# Redesigning a two-helix minibinder against a DUF721 domain-containing protein

The most distinctive residue of this site is an arginine, a positively charged side chain on one of the target's strands, with nonpolar strand residues close by. The target is the DUF721 domain-containing protein from *Corticibacter populi*, and the binder is a 64-residue minibinder whose two helices both contact it. Every structure and every outcome below was computed by a model; none was measured.

Target sequence: MRLEQIVQRSPLLAQLAQQAGQAARLLELVRPLLPVALRSTVQAGPVEGEQWCLIVPNSAAAAKLRHLSPDLLAHLQAHWQAQRAASAPGQDPASALPTLPRITQLRLRIGSAQGQPPVAGEQK

Starting design: SEEIIMIIRLMSFIEFYVDEAYEKVEKGEMSEEEYREFVKQMGELYAILMKALREAIKEEEENQ

In silico complex, binder last:
């Protein structure tokens, strides 16, 4: 059964897919600010309120990301402000374009970035 | 493939929400009974996604 069919049959899974898409967009915004070593290993976790969770593979990555957090938050805030300015004059808040939420805190969680076997061909 | 990537994201989100629910139990914000029902529901979704992931990987390997 294809993922699209599964999502259509489960409202809860459809809601999770929306949240996952939002998190992926946030990660793409901050990815250029990350050191090269972190760009492929950091995963986007969900947003809860104004807190965005980032998943990292180990404590060394967490420490590096924590050091960068003020810069990441400043970048996200600037994007959020630009997003508001683009929709403010003469437009209702119900603009059709999906907008990213305001993020004021980052939460770091150490976890498996994949949680499943590698899929980039058989390496073993 | 985009399908494999999305499945992995959904499974990761389920794992995150289960961990968050456990933290709520420790804080007294969720009862153990509520937690058990939530984990059961998330486990059912996770199993469906795991099956879909295995099928998607197998299909990609056959089409290489």
């Amino acid at each position: 059964m294809r993922l699209e069919q599964i999502v259509q049959r489960s409202p809860l899974l459809a809601q999770l897919a929306q949240q996952a898409g939002q998190a992926a967009r946030l990660l793409e915004l901050v990815r250029p600010l990350l050191p090269v070593a972190l760009r492929s290993t950091v995963q986007a976790g969900p947003v809860e309120g104004e807190q965005w969770c980032l998943i990292v593979p180990n404590s060394a990555a967490a420490a590096k990301l924590r050091h960068l957090s003020p810069d990441l938050l400043a970048h996200l805030q600037a994007h959020w402000q630009a997003q508001r300015a683009a929709s403010a004059p003469g437009q209702d808040p119900a603009s059709a374009l999906p907008t990213l939420p305001r993020i004021t805190q980052l939460r770091l969680r150490i976890g498996s970035a994949q949680g499943q076997p590698p899929v980039a061909g058989e390496q073993k | 493939s985009e399908e494999i990537i999305m499945i992995i994201r959904l499974m990761s989100f389920i794992e995150f929400y289960v961990d968050e629910a456990y933290e709520k139990v420790e804080k007294g914000e969720m009862s153990e009974e509520e937690y058990r029902e939530f984990v059961k529901q998330m486990g059912e979704l996770y199993a469906i996604l795991m099956k879909a992931l295995r099928e998607a990987i197998k299909e990609e390997e056959e089409n290489q």

The arginine is Arg109. In the starting model, the binder's Glu23 formed a salt bridge with it, while Phe16 packed against it and against the target's Pro46 and Cys53. Elsewhere, helix 1 of the binder ran along nonpolar target residues such as Leu3, Leu16 and Ala20, and helix 2 covered the target's Leu12, Leu13 and Ile6. Each variant below was compared with the best design so far, called the reference.

## Phe13 to Ile with Glu55 to Asp

The first variant changed Phe13, in helix 1, to Ile and Glu55, in helix 2, to Asp. Carrying both edits, the complex with the target appeared far more stable than the reference in the prediction, and the pair was carried forward. Phe13 had packed on the target's Gln19, Ala20, Ala23, Gly45 and Pro46; Ile13 packed on Leu16, Ala20 and Pro46. Glu55 had hydrogen-bonded to the backbone of Met1, which Asp55 only grazed. The smaller Ile13 may have suited this shallow nonpolar patch better, though the edits came together.

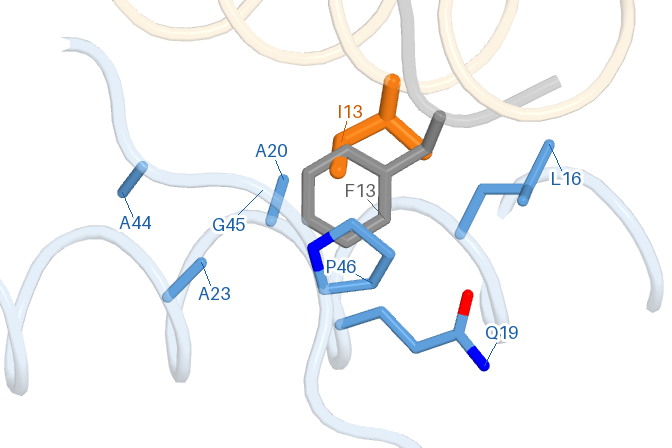
Phe13 to Ile, with the old side chain in gray, the new one in orange and the target's Leu16, Gln19, Ala20, Ala23, Ala44, Gly45 and Pro46 in blue. Dashes in these pictures mark polar contacts in a single prediction; the text goes by what most predictions agree on, which may be fewer bonds.

## Ile13 to Tyr with Tyr22 to Phe

Two helix 1 edits followed: Ile13 to Tyr, and Tyr22 to Phe. Binding with this pair was predicted to worsen greatly, and the reference stood. Tyr13 kept its packing on the target's Ala20 and gained a hydrogen bond to the backbone of Ala44, but lost Leu16 and Pro46. Phe22 made no steady contact where Tyr22 had packed on Gly121 and Gln123. The binder also shifted in its modelled pose, so the loss cannot be assigned to either edit.

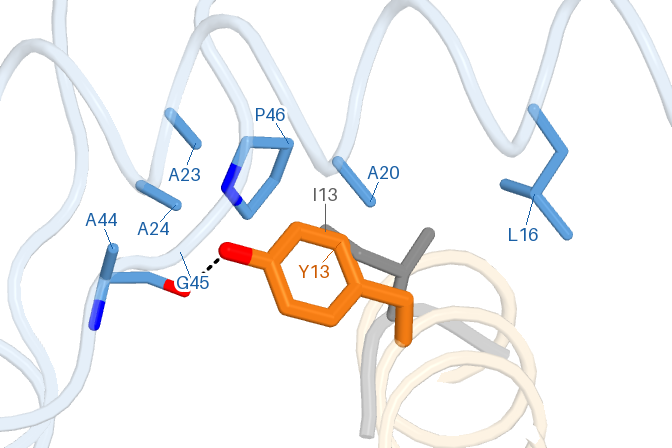
Ile13 to Tyr, shown with the target's Leu16, Ala20, Ala23, Ala24, Ala44, Gly45 and Pro46.

## Leu10 to Pro with Glu59 to Ala

Here Leu10, in helix 1, became Pro, and Glu59, in helix 2, became Ala. Under these edits, the interface with the target was predicted to become neither appreciably stronger nor weaker, and the reference was kept. Leu10 had packed on the target's Leu3, Leu16 and Ala17; Pro10 packed on Leu16 and Ala20. Ala59 gave up only a marginal contact with Arg2. Pro10 is still nonpolar, which may explain why part of the packing survived.

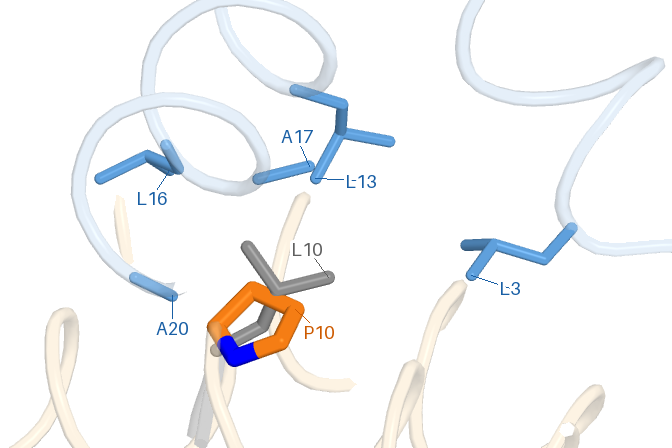
Leu10 to Pro, shown with the target's Leu3, Leu13, Leu16, Ala17 and Ala20.

## Tyr35 to His

This variant replaced Tyr35, near the start of helix 2, with His. All told, it was predicted to bind the target about as strongly as the reference, which did not change. Tyr35 had packed on the target's Ala120, in a loop, and His35 found no steady partner. Ile13 also lost its packing on Leu16. The contact with Ala120 apparently contributed little.

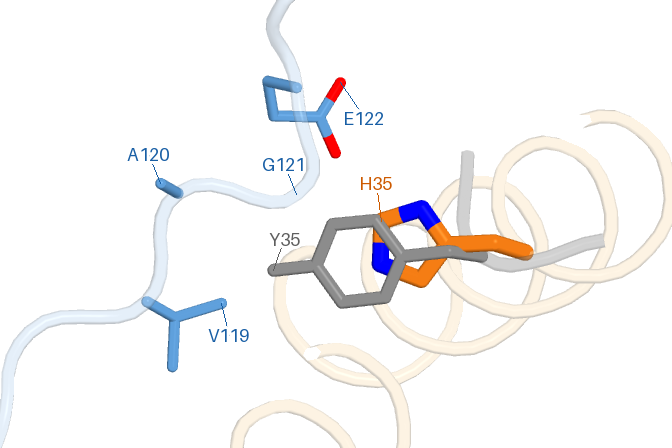
Tyr35 to His, shown with the target's Val119, Ala120, Gly121 and Glu122.

## Asp55 to Glu

A single edit in helix 2 returned Asp55 to the original Glu. Relative to the reference, predicted binding persisted essentially unchanged, and Asp55 was retained. Both side chains only grazed the target's Met1, and both carry a negative charge. Since reversing this edit cost so little, most of the gain predicted for the first variant probably came from Phe13 to Ile.

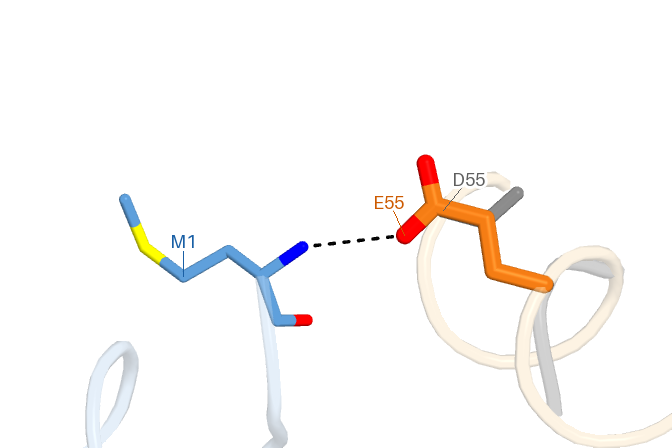
Asp55 to Glu, shown with the target's Met1.

## Tyr35 to Arg

Position 35 was then changed from Tyr to Arg. Carrying this edit, the complex appeared about as stable as the reference in the model, and Tyr35 stayed. Like His35, Arg35 lost the packing on the target's Ala120 and made no steady contact. Tyr22 also lost Gln123, while the backbone of Phe16 gained a hydrogen bond to Arg109. Position 35 thus seemed tolerant of quite different side chains.

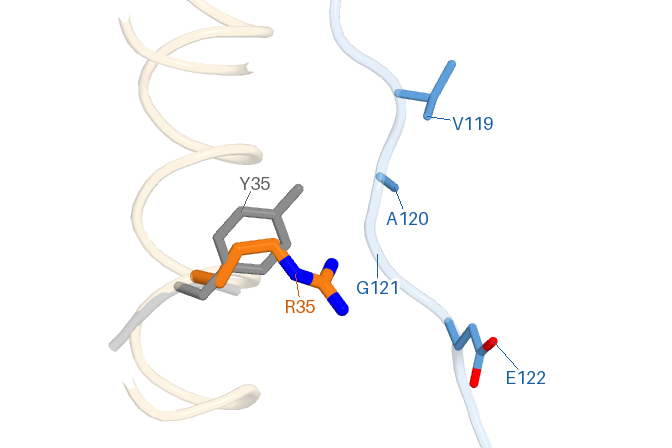
Tyr35 to Arg, shown with the target's Val119, Ala120, Gly121 and Glu122.

## Glu3 to Ile with Tyr22 to Ile

Both edits lay in helix 1, where Glu3 and Tyr22 each became Ile. Binding with the pair was predicted to worsen greatly, and neither was kept. Glu3 had formed a salt bridge with the target's Arg2 and a hydrogen bond to the backbone of Leu3; Ile3 kept only the packing on Leu3. Ile22 lost Gly121 and Gln123. An uncharged side chain cannot pair with Arg2, which may account for part of the loss, but Tyr22 changed as well.

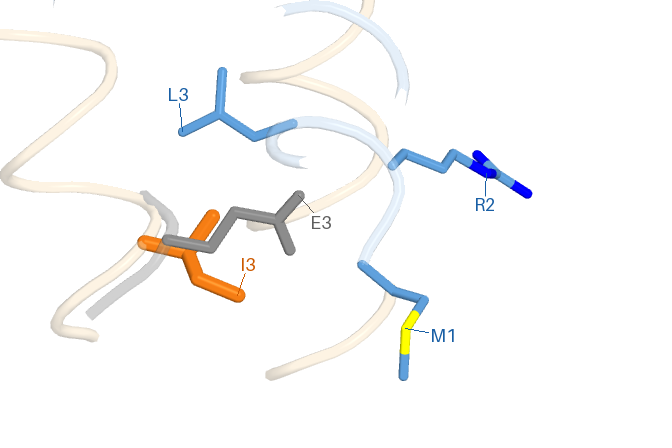
Glu3 to Ile, shown with the target's Met1, Arg2 and Leu3.

## Glu23 to Asp

Glu23, in helix 1, was shortened to Asp. Under this edit alone, the interface with the target was predicted to become stronger, and Asp23 joined the reference. The salt bridge with the target's Arg109 was preserved. Around it, Glu20 also formed a salt bridge with Arg109, where it had previously sat near the like-charged Glu48, and Tyr17 gained a hydrogen bond to Glu48. The shorter acid may have left room for Glu20 to share the arginine.

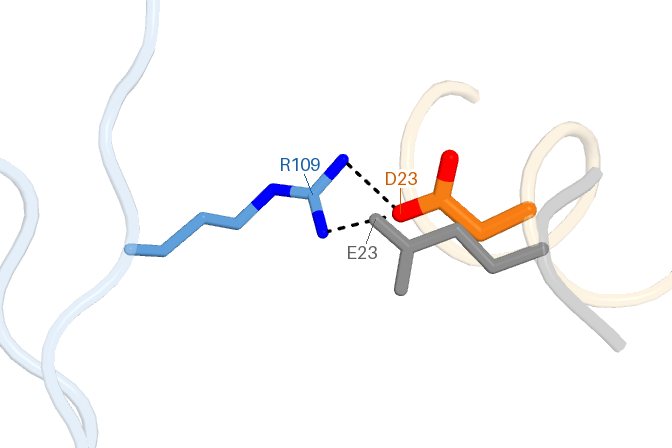
Glu23 to Asp, shown with the target's Arg109.

## Phe16 to Gln with Ala52 to Pro

This variant changed Phe16, in helix 1, to Gln and Ala52, in helix 2, to Pro. All told, it was predicted to bind the target far more weakly, and the reference stood. Phe16 had packed on the target's Pro46, Cys53, Ile55 and Arg109, whereas Ala52 had only brushed Met1 and Ile6. The model could not place the new complex reliably, so its contacts cannot be read. Losing a large aromatic side chain from a nonpolar patch is a plausible cause, but Pro52 may have contributed.

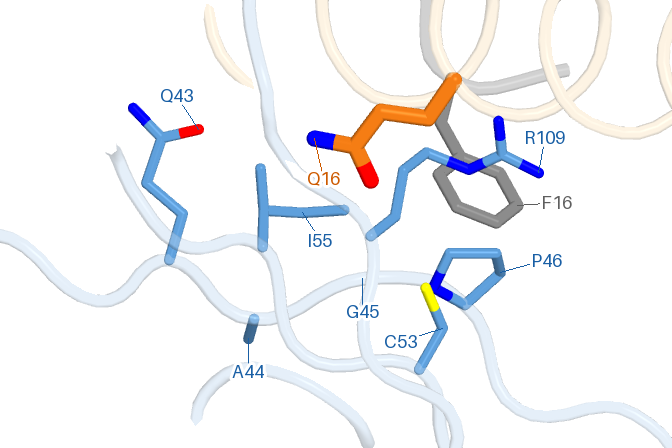
Phe16 to Gln, shown with the target's Gln43, Ala44, Gly45, Pro46, Cys53, Ile55 and Arg109.

## Glu20 to Asp with Asp23 to Leu

Both helix 1 acids facing the arginines were edited, Glu20 to Asp and Asp23 to Leu. Relative to the reference, binding was predicted to deteriorate, and both acids were retained. Glu20 had bridged the target's Arg107 and Arg109; Asp20 kept only Arg109 and lay near the like-charged Glu48. Leu23 barely met Arg109, where Asp23 had formed a salt bridge. The lost charge pairing fits the decline, without showing which edit mattered more.

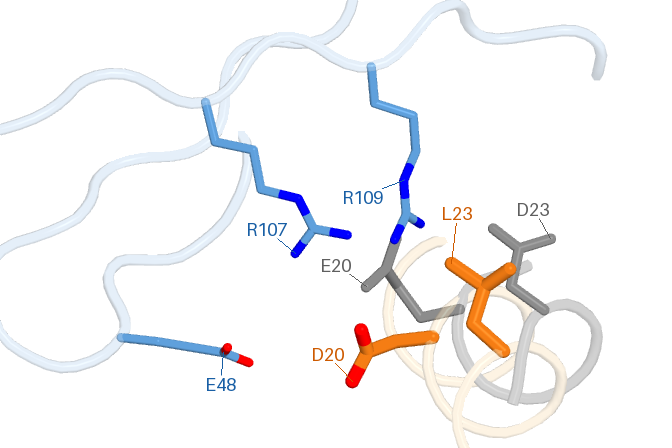
Glu20 to Asp and Asp23 to Leu, shown with the target's Glu48, Arg107 and Arg109.

## Glu32 to Asp with Asp55 to Tyr

Two helix 2 residues changed, Glu32 to Asp and Asp55 to Tyr. Carrying both, the complex appeared about as stable as the reference in the prediction, and neither edit was adopted. Position 32 had no steady target contact before or after. Tyr55 packed on the target's Arg2, where Asp55 had merely grazed Met1, but Tyr17 lost its hydrogen bond to Glu48. These small changes may have offset each other.

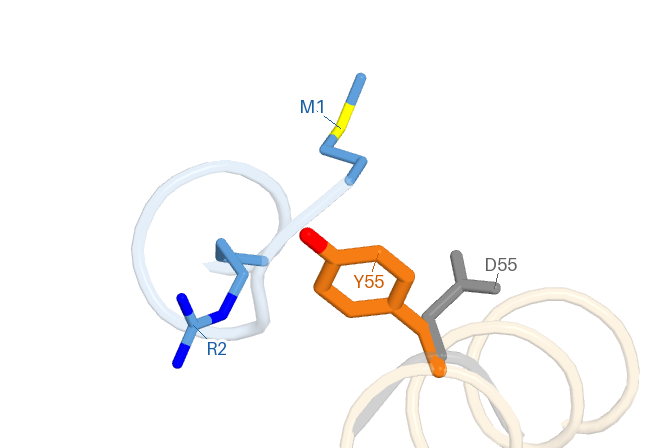
Asp55 to Tyr, shown with the target's Met1 and Arg2.

## Arg9 to Lys with Glu15 to Arg

In helix 1, Arg9 became Lys and Glu15 became Arg. Binding with these edits was predicted to worsen, and the reference was unchanged. Lys9 packed on the target's Ala24 just as Arg9 had. Glu15 had lightly touched Gln114, Gly115 and Gln116; Arg15 touched only Gly115. Leu49 even gained packing on Leu13. The contacts do not clearly explain the decline.

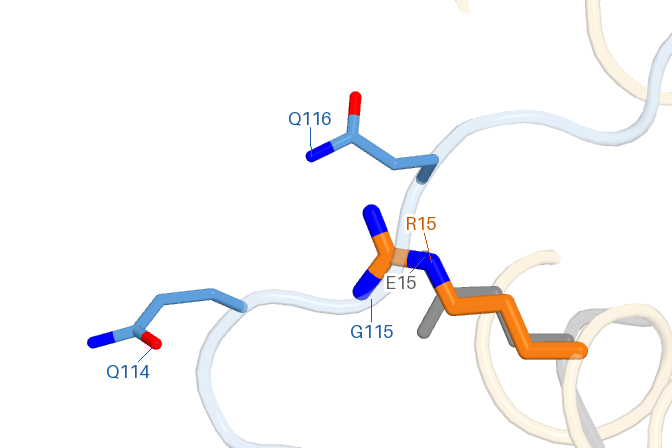
Glu15 to Arg, shown with the target's Gln114, Gly115 and Gln116.

## Tyr17 to Arg

Tyr17, in helix 1, was replaced by Arg. Under this edit, the interface with the target was predicted to become far weaker, and Tyr17 remained. Arg17 kept a hydrogen bond to the target's Gln19 and gained a salt bridge with Glu48, but lost the packing on Leu16 and Pro46. Glu20 also lost its salt bridges with Arg107 and Arg109. The added positive charge may have disturbed this network of acids and arginines, at a greater cost than the new bridge repaid.

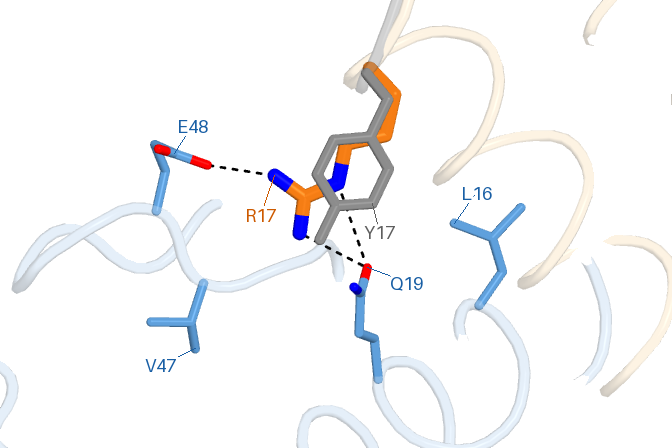
Tyr17 to Arg, with the old binder laid onto the new pose and the target's Leu16, Gln19, Val47 and Glu48 drawn.

## Glu15 to Pro with Glu32 to Gln

Glu15, in helix 1, became Pro, and Glu32, in helix 2, became Gln. All told, this variant was predicted to bind the target far more weakly, and neither edit was kept. Glu15 had lightly touched Gln114, Gly115 and Gln116, while Glu32 had no steady contact. The new complex could not be placed reliably, so no contact explains the loss. Pro15 is the likelier cause, given the idle position 32, but the edits were not separated.

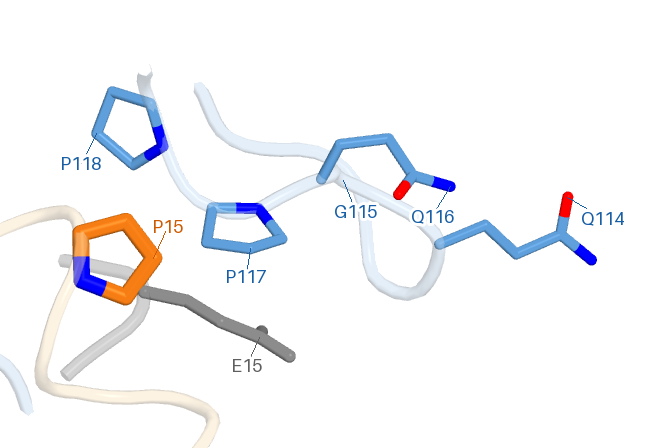
Glu15 to Pro, shown with the target's Gln114, Gly115, Gln116, Pro117 and Pro118.

## Asp19 to Glu

Asp19, in helix 1, was lengthened to Glu. Relative to the reference, predicted binding persisted much as before, and Asp19 stayed. Asp19 had only grazed the target's Arg109, whereas Glu19 formed a salt bridge with it; Leu49 also gained packing on Leu13. Arg109 was already paired with Glu20 and Asp23, so a further acid may have added little.

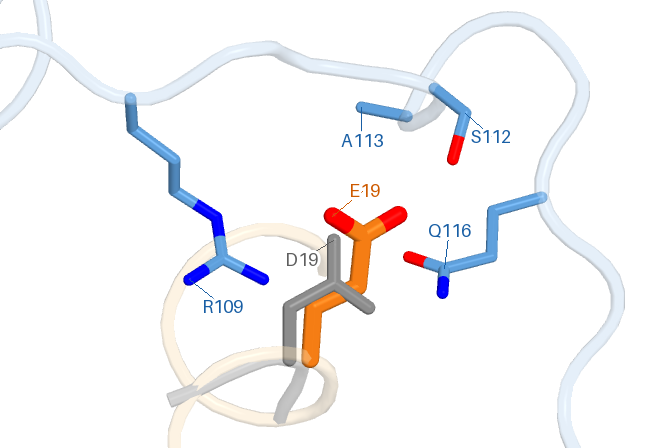
Asp19 to Glu, shown with the target's Arg109, Ser112, Ala113 and Gln116.

## Met6 to Ala with Leu45 to Ala

Two nonpolar side chains were trimmed to Ala, Met6 in helix 1 and Leu45 in helix 2. Carrying both, the complex appeared about as stable as the reference in the model, and the larger residues were retained. Ala6 only grazed the target's Leu3, on which Met6 had packed. Ala45 kept Leu13 but lost Leu12, and Leu10 lost Leu3. Leu49 gained packing on Leu13, which may have compensated in part.

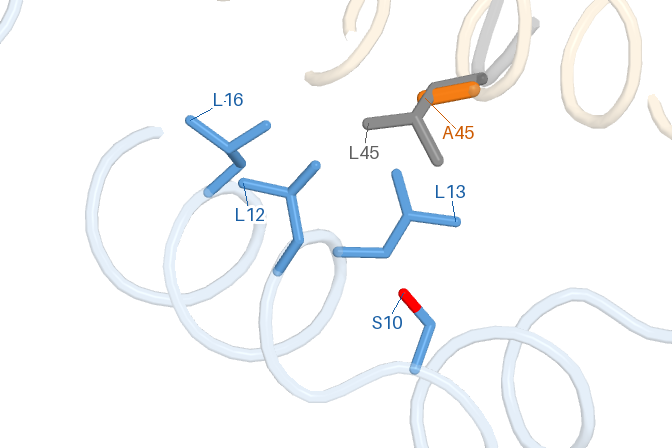
Leu45 to Ala, shown with the target's Ser10, Leu12, Leu13 and Leu16.

## Leu10 to Thr with Tyr17 to His

Both edits fell in helix 1: Leu10 to Thr and Tyr17 to His. Binding with the pair was predicted to improve, and both entered the reference. Thr10 kept its packing on the target's Leu16 and Ala17 but lost Leu3. His17 kept the hydrogen bond to Gln19 and gave up Leu16, Pro46 and Glu48. Met6 gained packing on Gly21, and Leu49 on Leu13. These gains hardly account for the improvement, and neither edit can claim it alone.

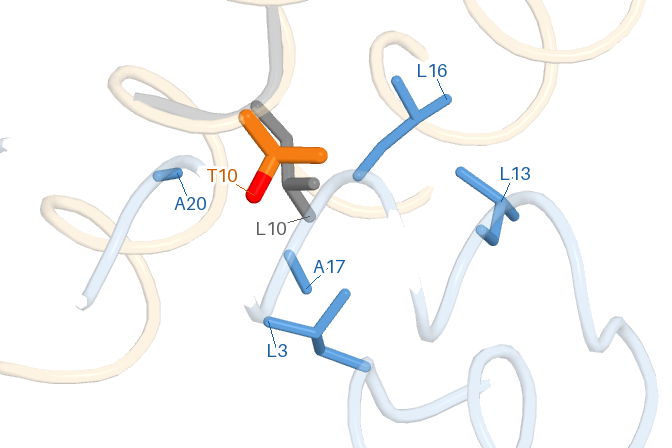
Leu10 to Thr, shown with the target's Leu3, Leu13, Leu16, Ala17 and Ala20.

## Arg9 to Met with Met42 to Asp

Arg9, in helix 1, became Met, and Met42, in helix 2, became Asp. Under these edits, the interface with the target was predicted to become weaker, and the reference stood. Met9 still packed on the target's Ala24, but Asp42 lost Met42's packing on Leu12. Val39 and Tyr46 also lost Pro118, although Glu59 gained a salt bridge with Arg2. A charged side chain suits nonpolar Leu12 poorly, which may explain part of the decline.

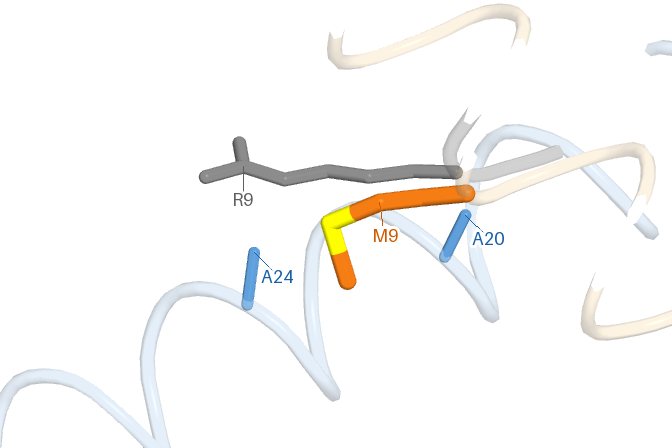
Arg9 to Met, shown with the target's Ala20 and Ala24.

## The best design and what the target favors

The best design overall was the reference left standing after the last variant. It differed from the start by Phe13 to Ile, Glu55 to Asp, Glu23 to Asp, Leu10 to Thr and Tyr17 to His, and its predicted binding was far stronger.

Best design: SEEIIMIIRTMSIIEFHVDEAYDKVEKGEMSEEEYREFVKQMGELYAILMKALRDAIKEEEENQ

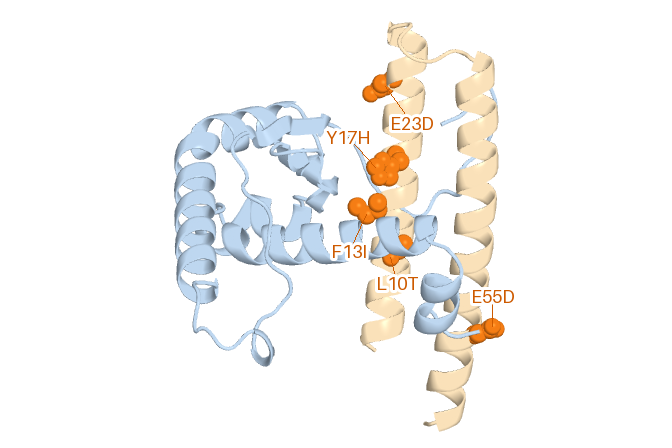
The whole final complex, with the target in pale blue, the binder in pale orange and the side chains that differ from the start as orange spheres.

The predictions favor a binder that answers Arg107 and Arg109 with acids from helix 1. Asp at position 23 was preferred to Glu, and Glu20 reached both arginines; weakening the two positions together was costly, while one more acid at position 19 added nothing clear. Glu3 plays a similar part beside Arg2, although its replacement was tested only together with that of Tyr22.

Between these charges, the target's Leu16, Ala20 and Pro46 favor a compact nonpolar side chain at position 13, where Ile outperformed Phe. Phe16 fills the patch around Pro46, Cys53 and Ile55, and a polar replacement there looks risky, if not proven so on its own. Position 17 accepted His alongside Thr10, but Arg there was strongly disfavored. On helix 2, nonpolar residues should face Leu12 and Leu13: trimming Leu45 was tolerated together with Met6, whereas Asp at position 42 appeared in a weaker variant.

Positions 35 and 55 tolerated varied side chains and offer little leverage. Position 15 calls for caution, since Arg and Pro both appeared in weaker variants, each with a second edit. Proline is not excluded everywhere, as Pro10 was tolerated. Tyr22 is best left alone until tested singly, because both variants that changed it were predicted to bind far more weakly.